Target, a bacterial thioredoxin domain-containing protein: MLRQIILVLVCCAAPLQAAQLTRDYQFQSLRDQKLTHLSHLEGQPTAIMFFEPECPWCIKQSVVLKKLQQDCGQPIHPVALGVNGDNLALKRALFRLNFPFEAYRAPPELLKEMGGIPATPILLLLNAKGELVKGYRGFTSEDELKAQLCPAV

Starting design, a 64-residue minibinder: QPETPAQAARREETRKQGLSSPYDNLTDEEPLEFMRRRAAESAASGDLRRAALIRRGVELLAQR

In silico complex, binder last:
């Protein structure tokens, strides 16, 4: 008598979504060194900029992100993630960016999983739920970012 | 080993796109194709949810 009924349904967790950058990684702040996840950014769109110690175009991208924050008509979260440098080099670069928003080291395990960041700037855009919706390689204009992050225009 | 002509062309193309990176000496691969390959190799982390996130990010960076 075979009474082993339900065997297969054990694997059917409800469609568990991909991990989220906001919830599934810890980030070390370049400003106060504390570790945190980024779930507090949810509720508003996020623009993540990867930068590195020597990145003149990241300086130009920072100017665009500051202007976008003013022009969007709704709140957004610019965030900088430092790669390819030690804390001192990244803090010096962050100072040159004149970037007044949250800034962290990119988590080492994220970088390992991505295979590194081969060039900067790179932008990843998150919606208000913290989901990845867009990516850009290289300098990206305010108009292009505004179309993606501030659709009320 | 000295930089090959392909590496030099890649570095120049990266500079023209307004990018900079310590990875500028990548060989013939586009930076994005390099990320795809390395991400696939690194997916051995065993976390399928993270692997899906990384694939999503790389695919979005490939879009124009």
């Amino acid at each position: 008598m075979l009474r082993q009924i339900i065997l297969v349904l054990v694997c059917c967790a409800a469609p568990l979504q991909a991990a989220q950058l906001t919830r599934d990684y810890q980030f070390q702040s370049l400003r106060d060194q504390k570790l945190t996840h980024l779930s507090h950014l949810e509720g508003q769109p996020t623009a993540i900029m990867f930068f590195e110690p020597e990145c003149p175009w990241c300086i130009k991208q920072s100017v665009v992100l500051k202007k976008l924050q003013q022009d969007c008509g709704q709140p957004i979260h610019p965030v900088a993630l430092g790669v390819n440098g030690d804390n001192l080099a990244l803090k010096r670069a962050l100072f040159r960016l004149n970037f007044p928003f949250e800034a962290y080291r990119a988590p080492p395990e994220l970088l390992k999983e991505m295979g590194g960041i081969p060039a900067t700037p790179i932008l990843l855009l998150l919606n208000a739920k913290g989901e990845l919706v867009k990516g850009y390689r290289g300098f990206t204009s305010e108009d292009e970012l505004k179309a993606q992050l501030c659709p009320a225009v | 080993q000295p930089e090959t002509p392909a590496q030099a062309a890649r570095r120049e193309e990266t500079r023209k796109q307004g990018l900079s990176s310590p990875y500028d000496n990548l060989t013939d691969e586009e930076p994005l194709e390099f990320m795809r390959r390395r991400a696939a190799e690194s997916a051995a982390s065993g976390d399928l949810r993270r692997a899906a996130l990384i694939r999503r990010g790389v695919e979005l960076l490939a879009q124009r």

The site spans the target's strands around D24–Y25 and V133–R137, a helix carrying E113 and M114, and the loop that continues through P118. Binder helix 3 lies against the strands, helix 2 covers the target helix and loop, and the end of helix 1 and the following loop reach target P118–T120.

Every structure and binding outcome here comes from computation, not experiment. Each variant is built on and compared with the template, the best design so far.

## Variant 1: L32E, R49M, Q63E

After L32E, R49M and Q63E, the binder likely binds more loosely. In the template, binder L32 rests against target R137, R49 forms a salt bridge with target D24, and Q63 grazes target K134. The variant has no reliable pose. Methionine cannot keep the salt bridge, a plausible cost, though the replacements are not separated.

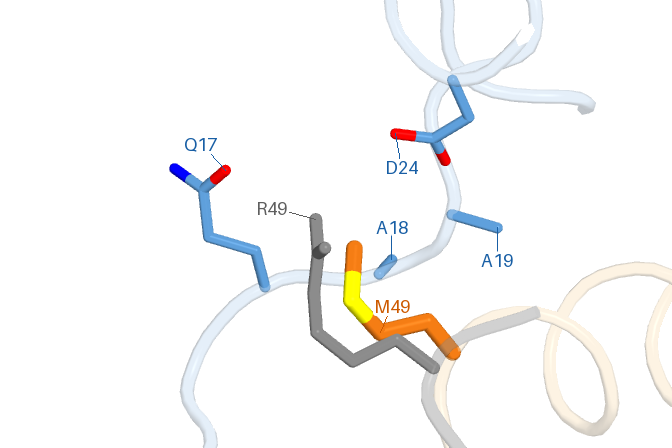
R49M near target Q17, A19 and D24, with the old side chain gray, the new one orange and target residues blue. Each close-up shows one of several predicted models, with close polar atoms joined by dashes; the text counts only contacts that most of the models share.

## Variant 2: S20M, R50E, L53V

Applied to the template, S20M, R50E and L53V are predicted to disfavor binding. Binder S20 hydrogen-bonds to the target backbone at E54 and T120, R50 pairs with target E109 and E113, and L53 nestles against target L21, Y25 and L132. The new arrangement is uncertain, but a negative charge beside acidic residues and a shorter hydrophobic side chain could both hurt.

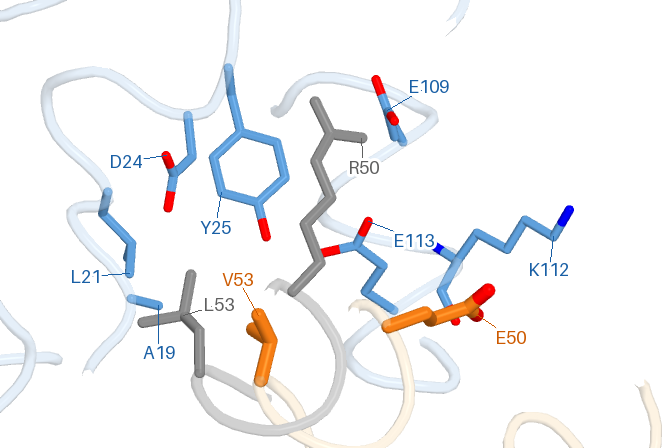
R50E and L53V among target L21, D24, Y25, E109 and E113.

## Variant 3: L60A

For L60A, modelled binding shows a loss relative to the template. Binder L60, on helix 3, lies across target L132, V133 and K134. No dependable pose emerges with alanine, which is probably too short to cover this patch.

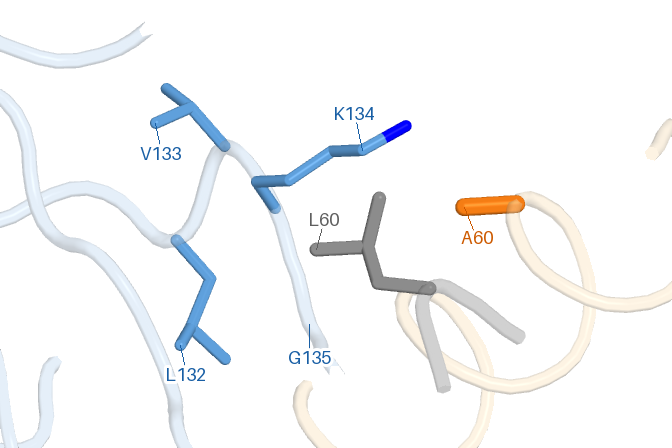
L60A, overlaid on the template pose, beside target L132–G135.

## Variant 4: L19Y

With L19Y in place, the variant is expected to roughly match the template as a binder. Binder L19, on helix 1, touches target A119 and G138, whereas tyrosine finds no stable partner. The pose shifts and binder Y23 meets target G116, perhaps compensating. The template keeps leucine.

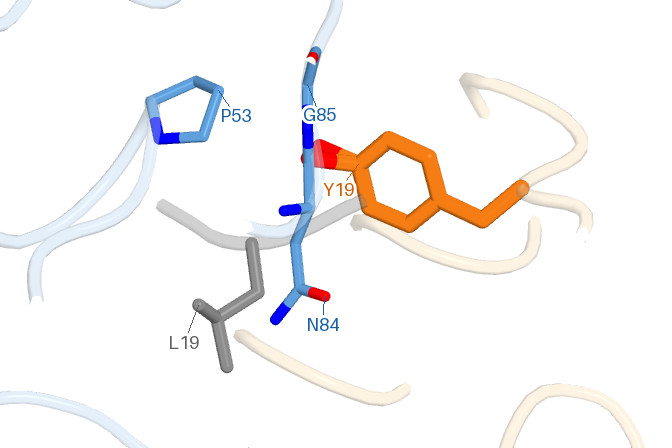
L19Y, with the old binder overlaid on the new pose, near target P53, N84 and G85.

## Variant 5: S21Y, P22Y, I54R

The binder is modified through S21Y, P22Y and I54R, and its predicted affinity falls. In the binder loop, S21 hydrogen-bonds to the backbone of target P118, and P22 brushes target E52 and N84. On helix 3, I54 sits against target E113 and M114. The variant cannot be placed with confidence; a crowded loop or lost hydrophobic packing may contribute.

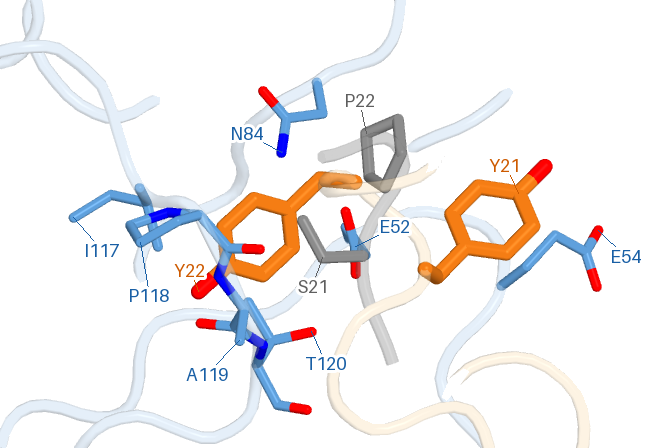
S21Y and P22Y, overlaid on the template pose, near target E52, N84 and P118.

## Variant 6: R56V

The computed verdict on R56V is detrimental. Binder R56 leans from helix 3 onto target L132, and the variant's contacts are unresolved. Valine is shorter and less suited to a helix, either of which might explain the loss.

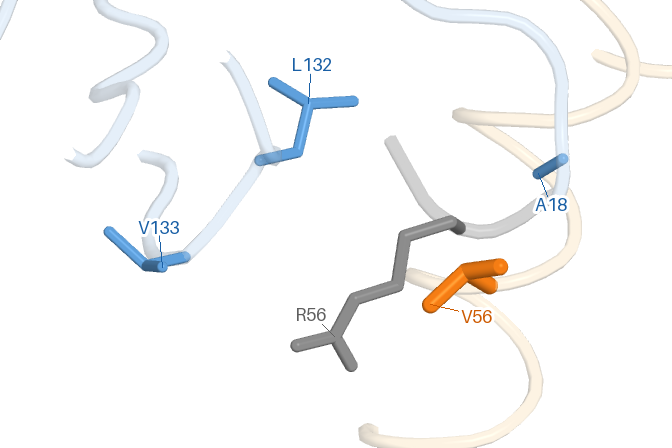
R56V, overlaid on the template pose, near target A18, L132 and V133.

## Variant 7: L60Y

After L60Y, the binder likely holds the target less tightly. Tyrosine replaces the leucine lying on target L132–K134, and no reliable pose results. Since alanine also loses here, the patch seems to prefer a side chain of leucine's size and shape.

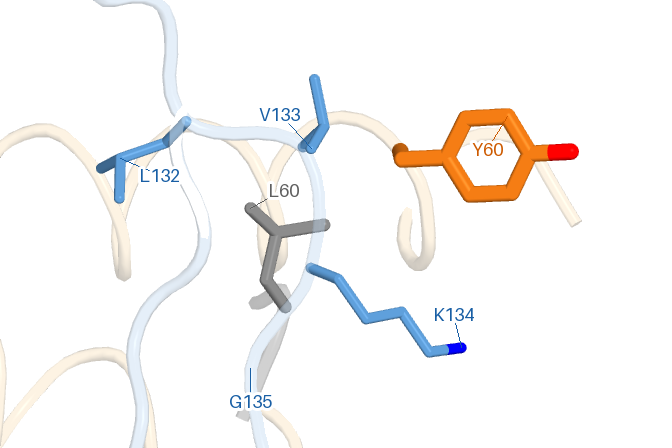
L60Y, overlaid on the template pose, beside target L132–G135.

## Variant 8: G18V

Applied to the template, G18V disfavors modelled binding. Binder G18, on helix 1, only skims target W57, T120, P121 and F139. These faint contacts do not explain the loss, and the variant's placement is uncertain. Valine may lack room or disturb the local backbone.

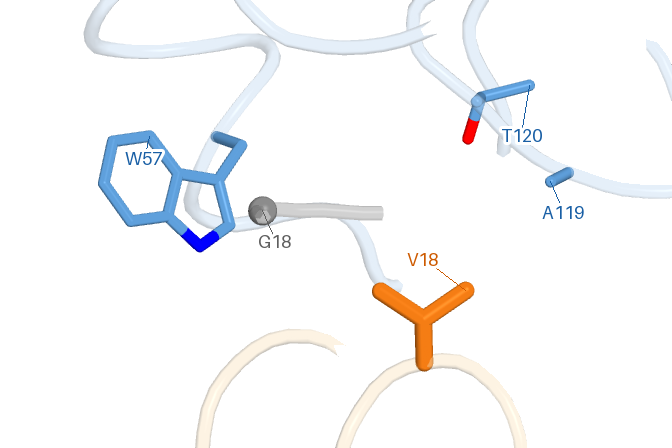
G18V, overlaid on the template pose, near target W57, A119 and T120.

## Variant 9: M35S

Examined for binding, the M35S variant gives a predicted loss against the template. Binder M35 reaches from helix 2 to target M114 and P118. The new contacts are unknown, but small, polar serine would presumably leave this hydrophobic surface poorly covered.

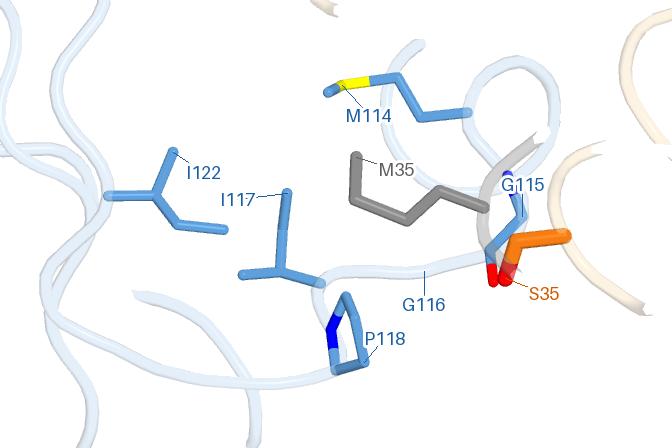
M35S, overlaid on the template pose, facing target M114–P118 and I122.

## Variant 10: S21N

With S21N in place, the variant is expected to outperform the template. Binder S21 hydrogen-bonds to the backbone of target P118; asparagine instead touches and hydrogen-bonds to target E52. Its longer amide side chain seems well placed to donate to that acidic residue. Elsewhere, binder R64 gains contact with target Y136. S21N is carried forward.

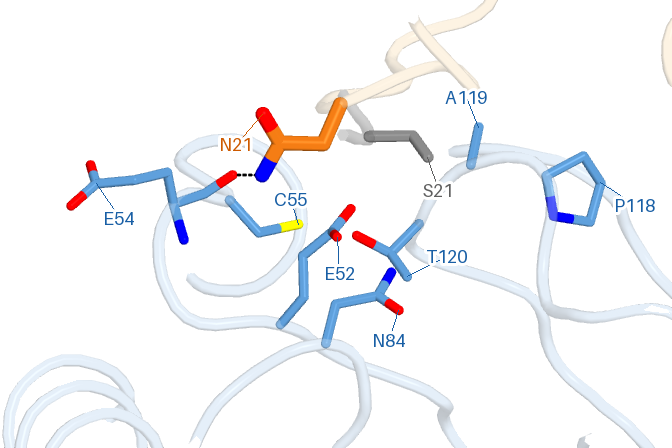
S21N near target E52, N84 and P118.

## Variant 11: L53F, R56Q, Q63E

Through L53F, R56Q and Q63E, the binder's predicted affinity falls sharply. Binder L53 fits among target A19, Q20, L21, Y25 and L132, while R56 and Q63 make only glancing contacts in this template. No trustworthy pose emerges. Phenylalanine may overfill the leucine's space, though its effect is not isolated.

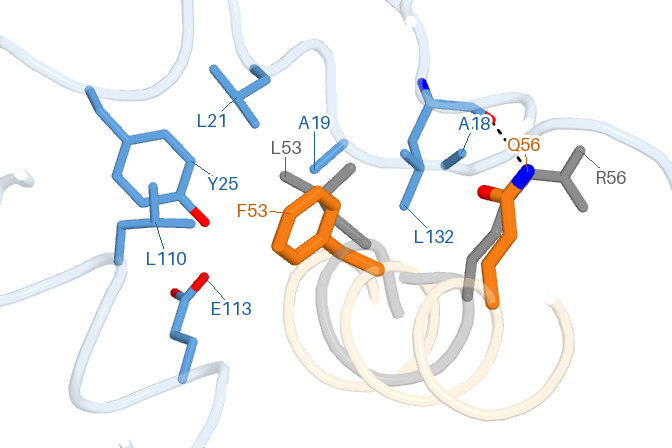
L53F and R56Q among target A19, L21, Y25 and L132.

## Variant 12: R15F, Q17R, R56L

For R15F, Q17R and R56L together, the computed verdict is strongly detrimental. Binder R15 grazes target W57, Q17 shares a backbone-to-backbone hydrogen bond with target F139, and R56 brushes target L132 and V133. With the variant's pose unresolved, these contacts do not account for so large a loss.

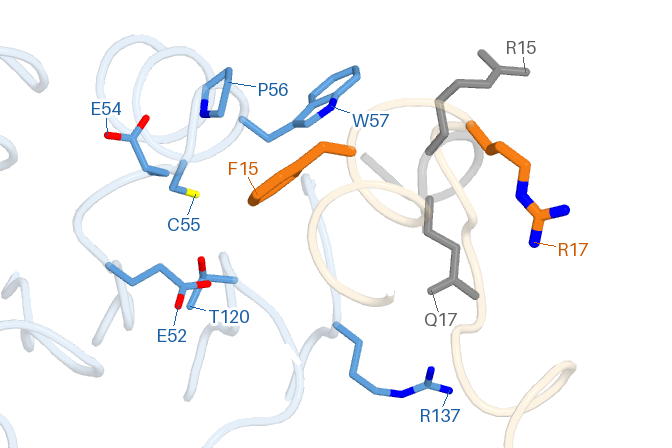
R15F and Q17R, overlaid on the template pose, near target W57, T120 and R137.

## Variant 13: L60W

After L60W, the binder likely binds far more loosely. The template leucine still covers target L132–K134, and the variant finds no convincing pose. Together with alanine and tyrosine, tryptophan suggests that fit matters more here than hydrophobic bulk.

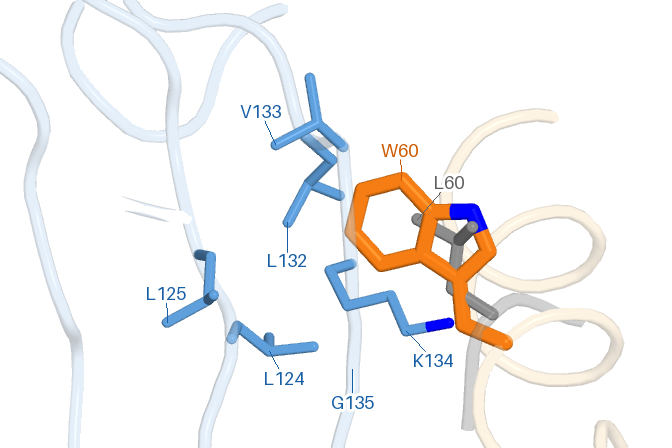
L60W, overlaid on the template pose, near target L124 and L132–G135.

## Variant 14: F34R, S42L, R64Q

Applied to the template, F34R, S42L and R64Q are predicted to favor binding strongly. On binder helix 2, R34 settles against target G115, which phenylalanine only grazed, and L42 keeps serine's contact with target E113. Terminal Q64 stays on target Y136 but lacks the old backbone hydrogen bond to target R137.

The pose shifts. Binder R38 gains contact with target E113 and a hydrogen bond to the backbone of target K112. Binder Y23 and M35 leave target P118, binder L53 leaves target Q20, and binder D47 nears the like charge of target E113. Better seating of helix 2 may outweigh these costs, but no single replacement can be credited. All three enter the template.

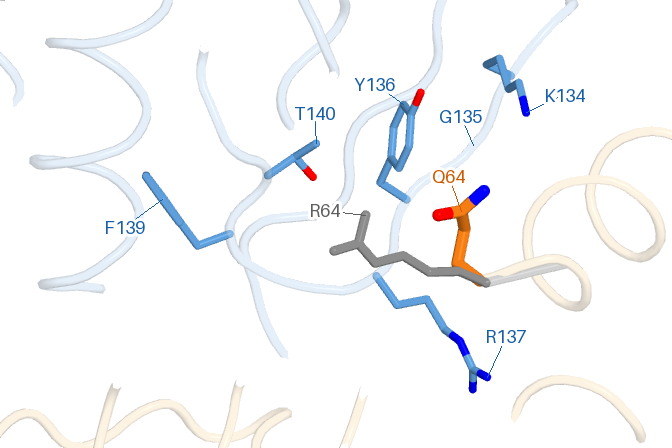
R64Q near target K134, Y136 and R137.

## Variant 15: R49I

For R49I, modelled binding shows a large loss relative to the template. Binder R49 forms a salt bridge with target D24 and hydrogen-bonds to the target backbone at Q17 and A19. The variant has no dependable pose. Isoleucine, like methionine in variant 1, lacks a charged, hydrogen-bonding tip, which suggests that arginine anchors this end of helix 3.

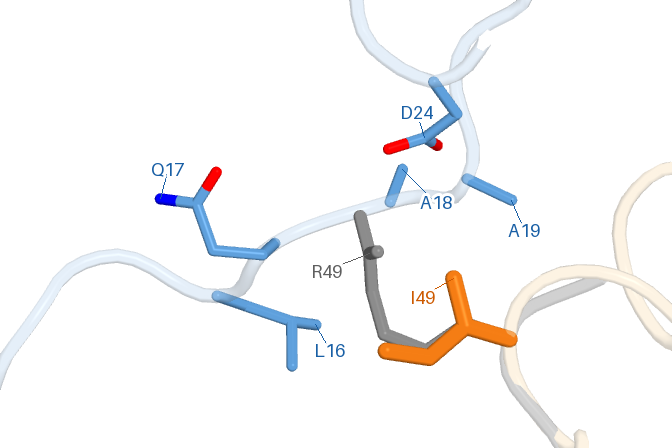
R49I near target Q17, A19 and D24.

## Variant 16: P31W

With P31W in place, the variant is expected to bind better than the template. Binder P31, on helix 2, contacts only target P118. Tryptophan keeps that contact, extends to target I122 and R137, and hydrogen-bonds to the target backbone at M114 and G116. A broad ring with a hydrogen-bond donor appears to suit this mix of nonpolar surface and exposed backbone.

The pose shifts again, with binder N21 hydrogen-bonding to target E52 and N84. Binder L32 and R34 lose their packing against target R137 and G115, respectively, while binder D47 moves away from target E113. P31W is kept.

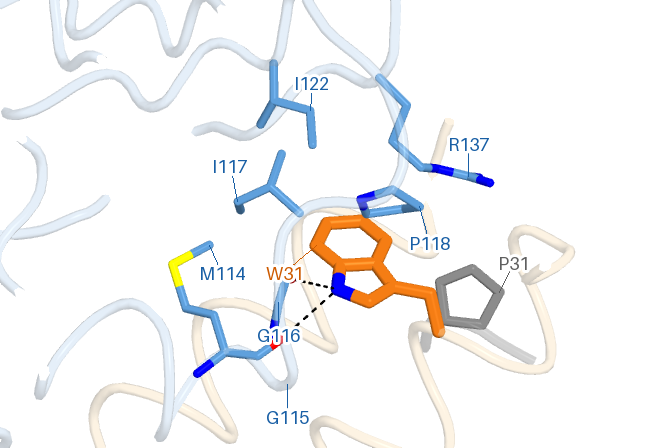
P31W among target M114, G116, P118, I122 and R137.

## The best design

Variant 16 is the best overall, carrying S21N, P31W, F34R, S42L and R64Q. It is predicted to bind far better than the start, with a confidently modelled interface.

Final sequence: QPETPAQAARREETRKQGLSNPYDNLTDEEWLERMRRRAAELAASGDLRRAALIRRGVELLAQQ

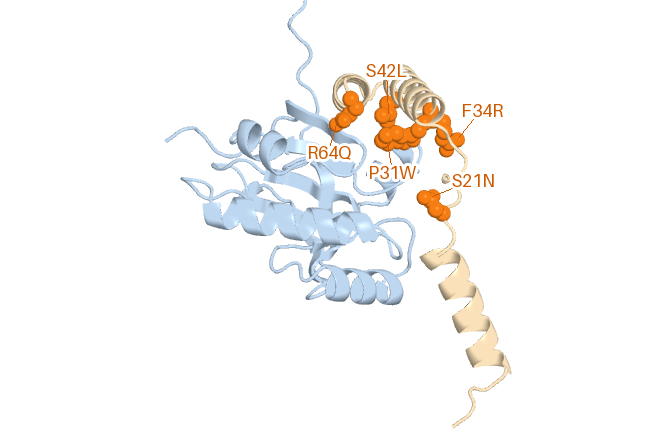
The final complex, with the target pale blue, the binder pale orange and side chains that differ from the start as orange spheres.

## What the target wants

On binder helix 3, the predictions favor arginines at 49 and 50, facing target D24 and E113, and leucines at 53 and 60, against target Y25 and L132–K134. Single replacements support positions 49 and 60; the evidence for 50 and 53 comes from combined changes.

On helix 2, they favor tryptophan at 31 and methionine at 35 over the target's M114–P118 segment. In the preceding loop, asparagine at 21 supplies hydrogen bonds to target E52 and N84. Binder R34, L42 and Q64 are favored as a set.

The predictions argue against a nonpolar residue at binder position 49, a tiny or aromatic one at 60, serine at 35, and valine at 18 or 56.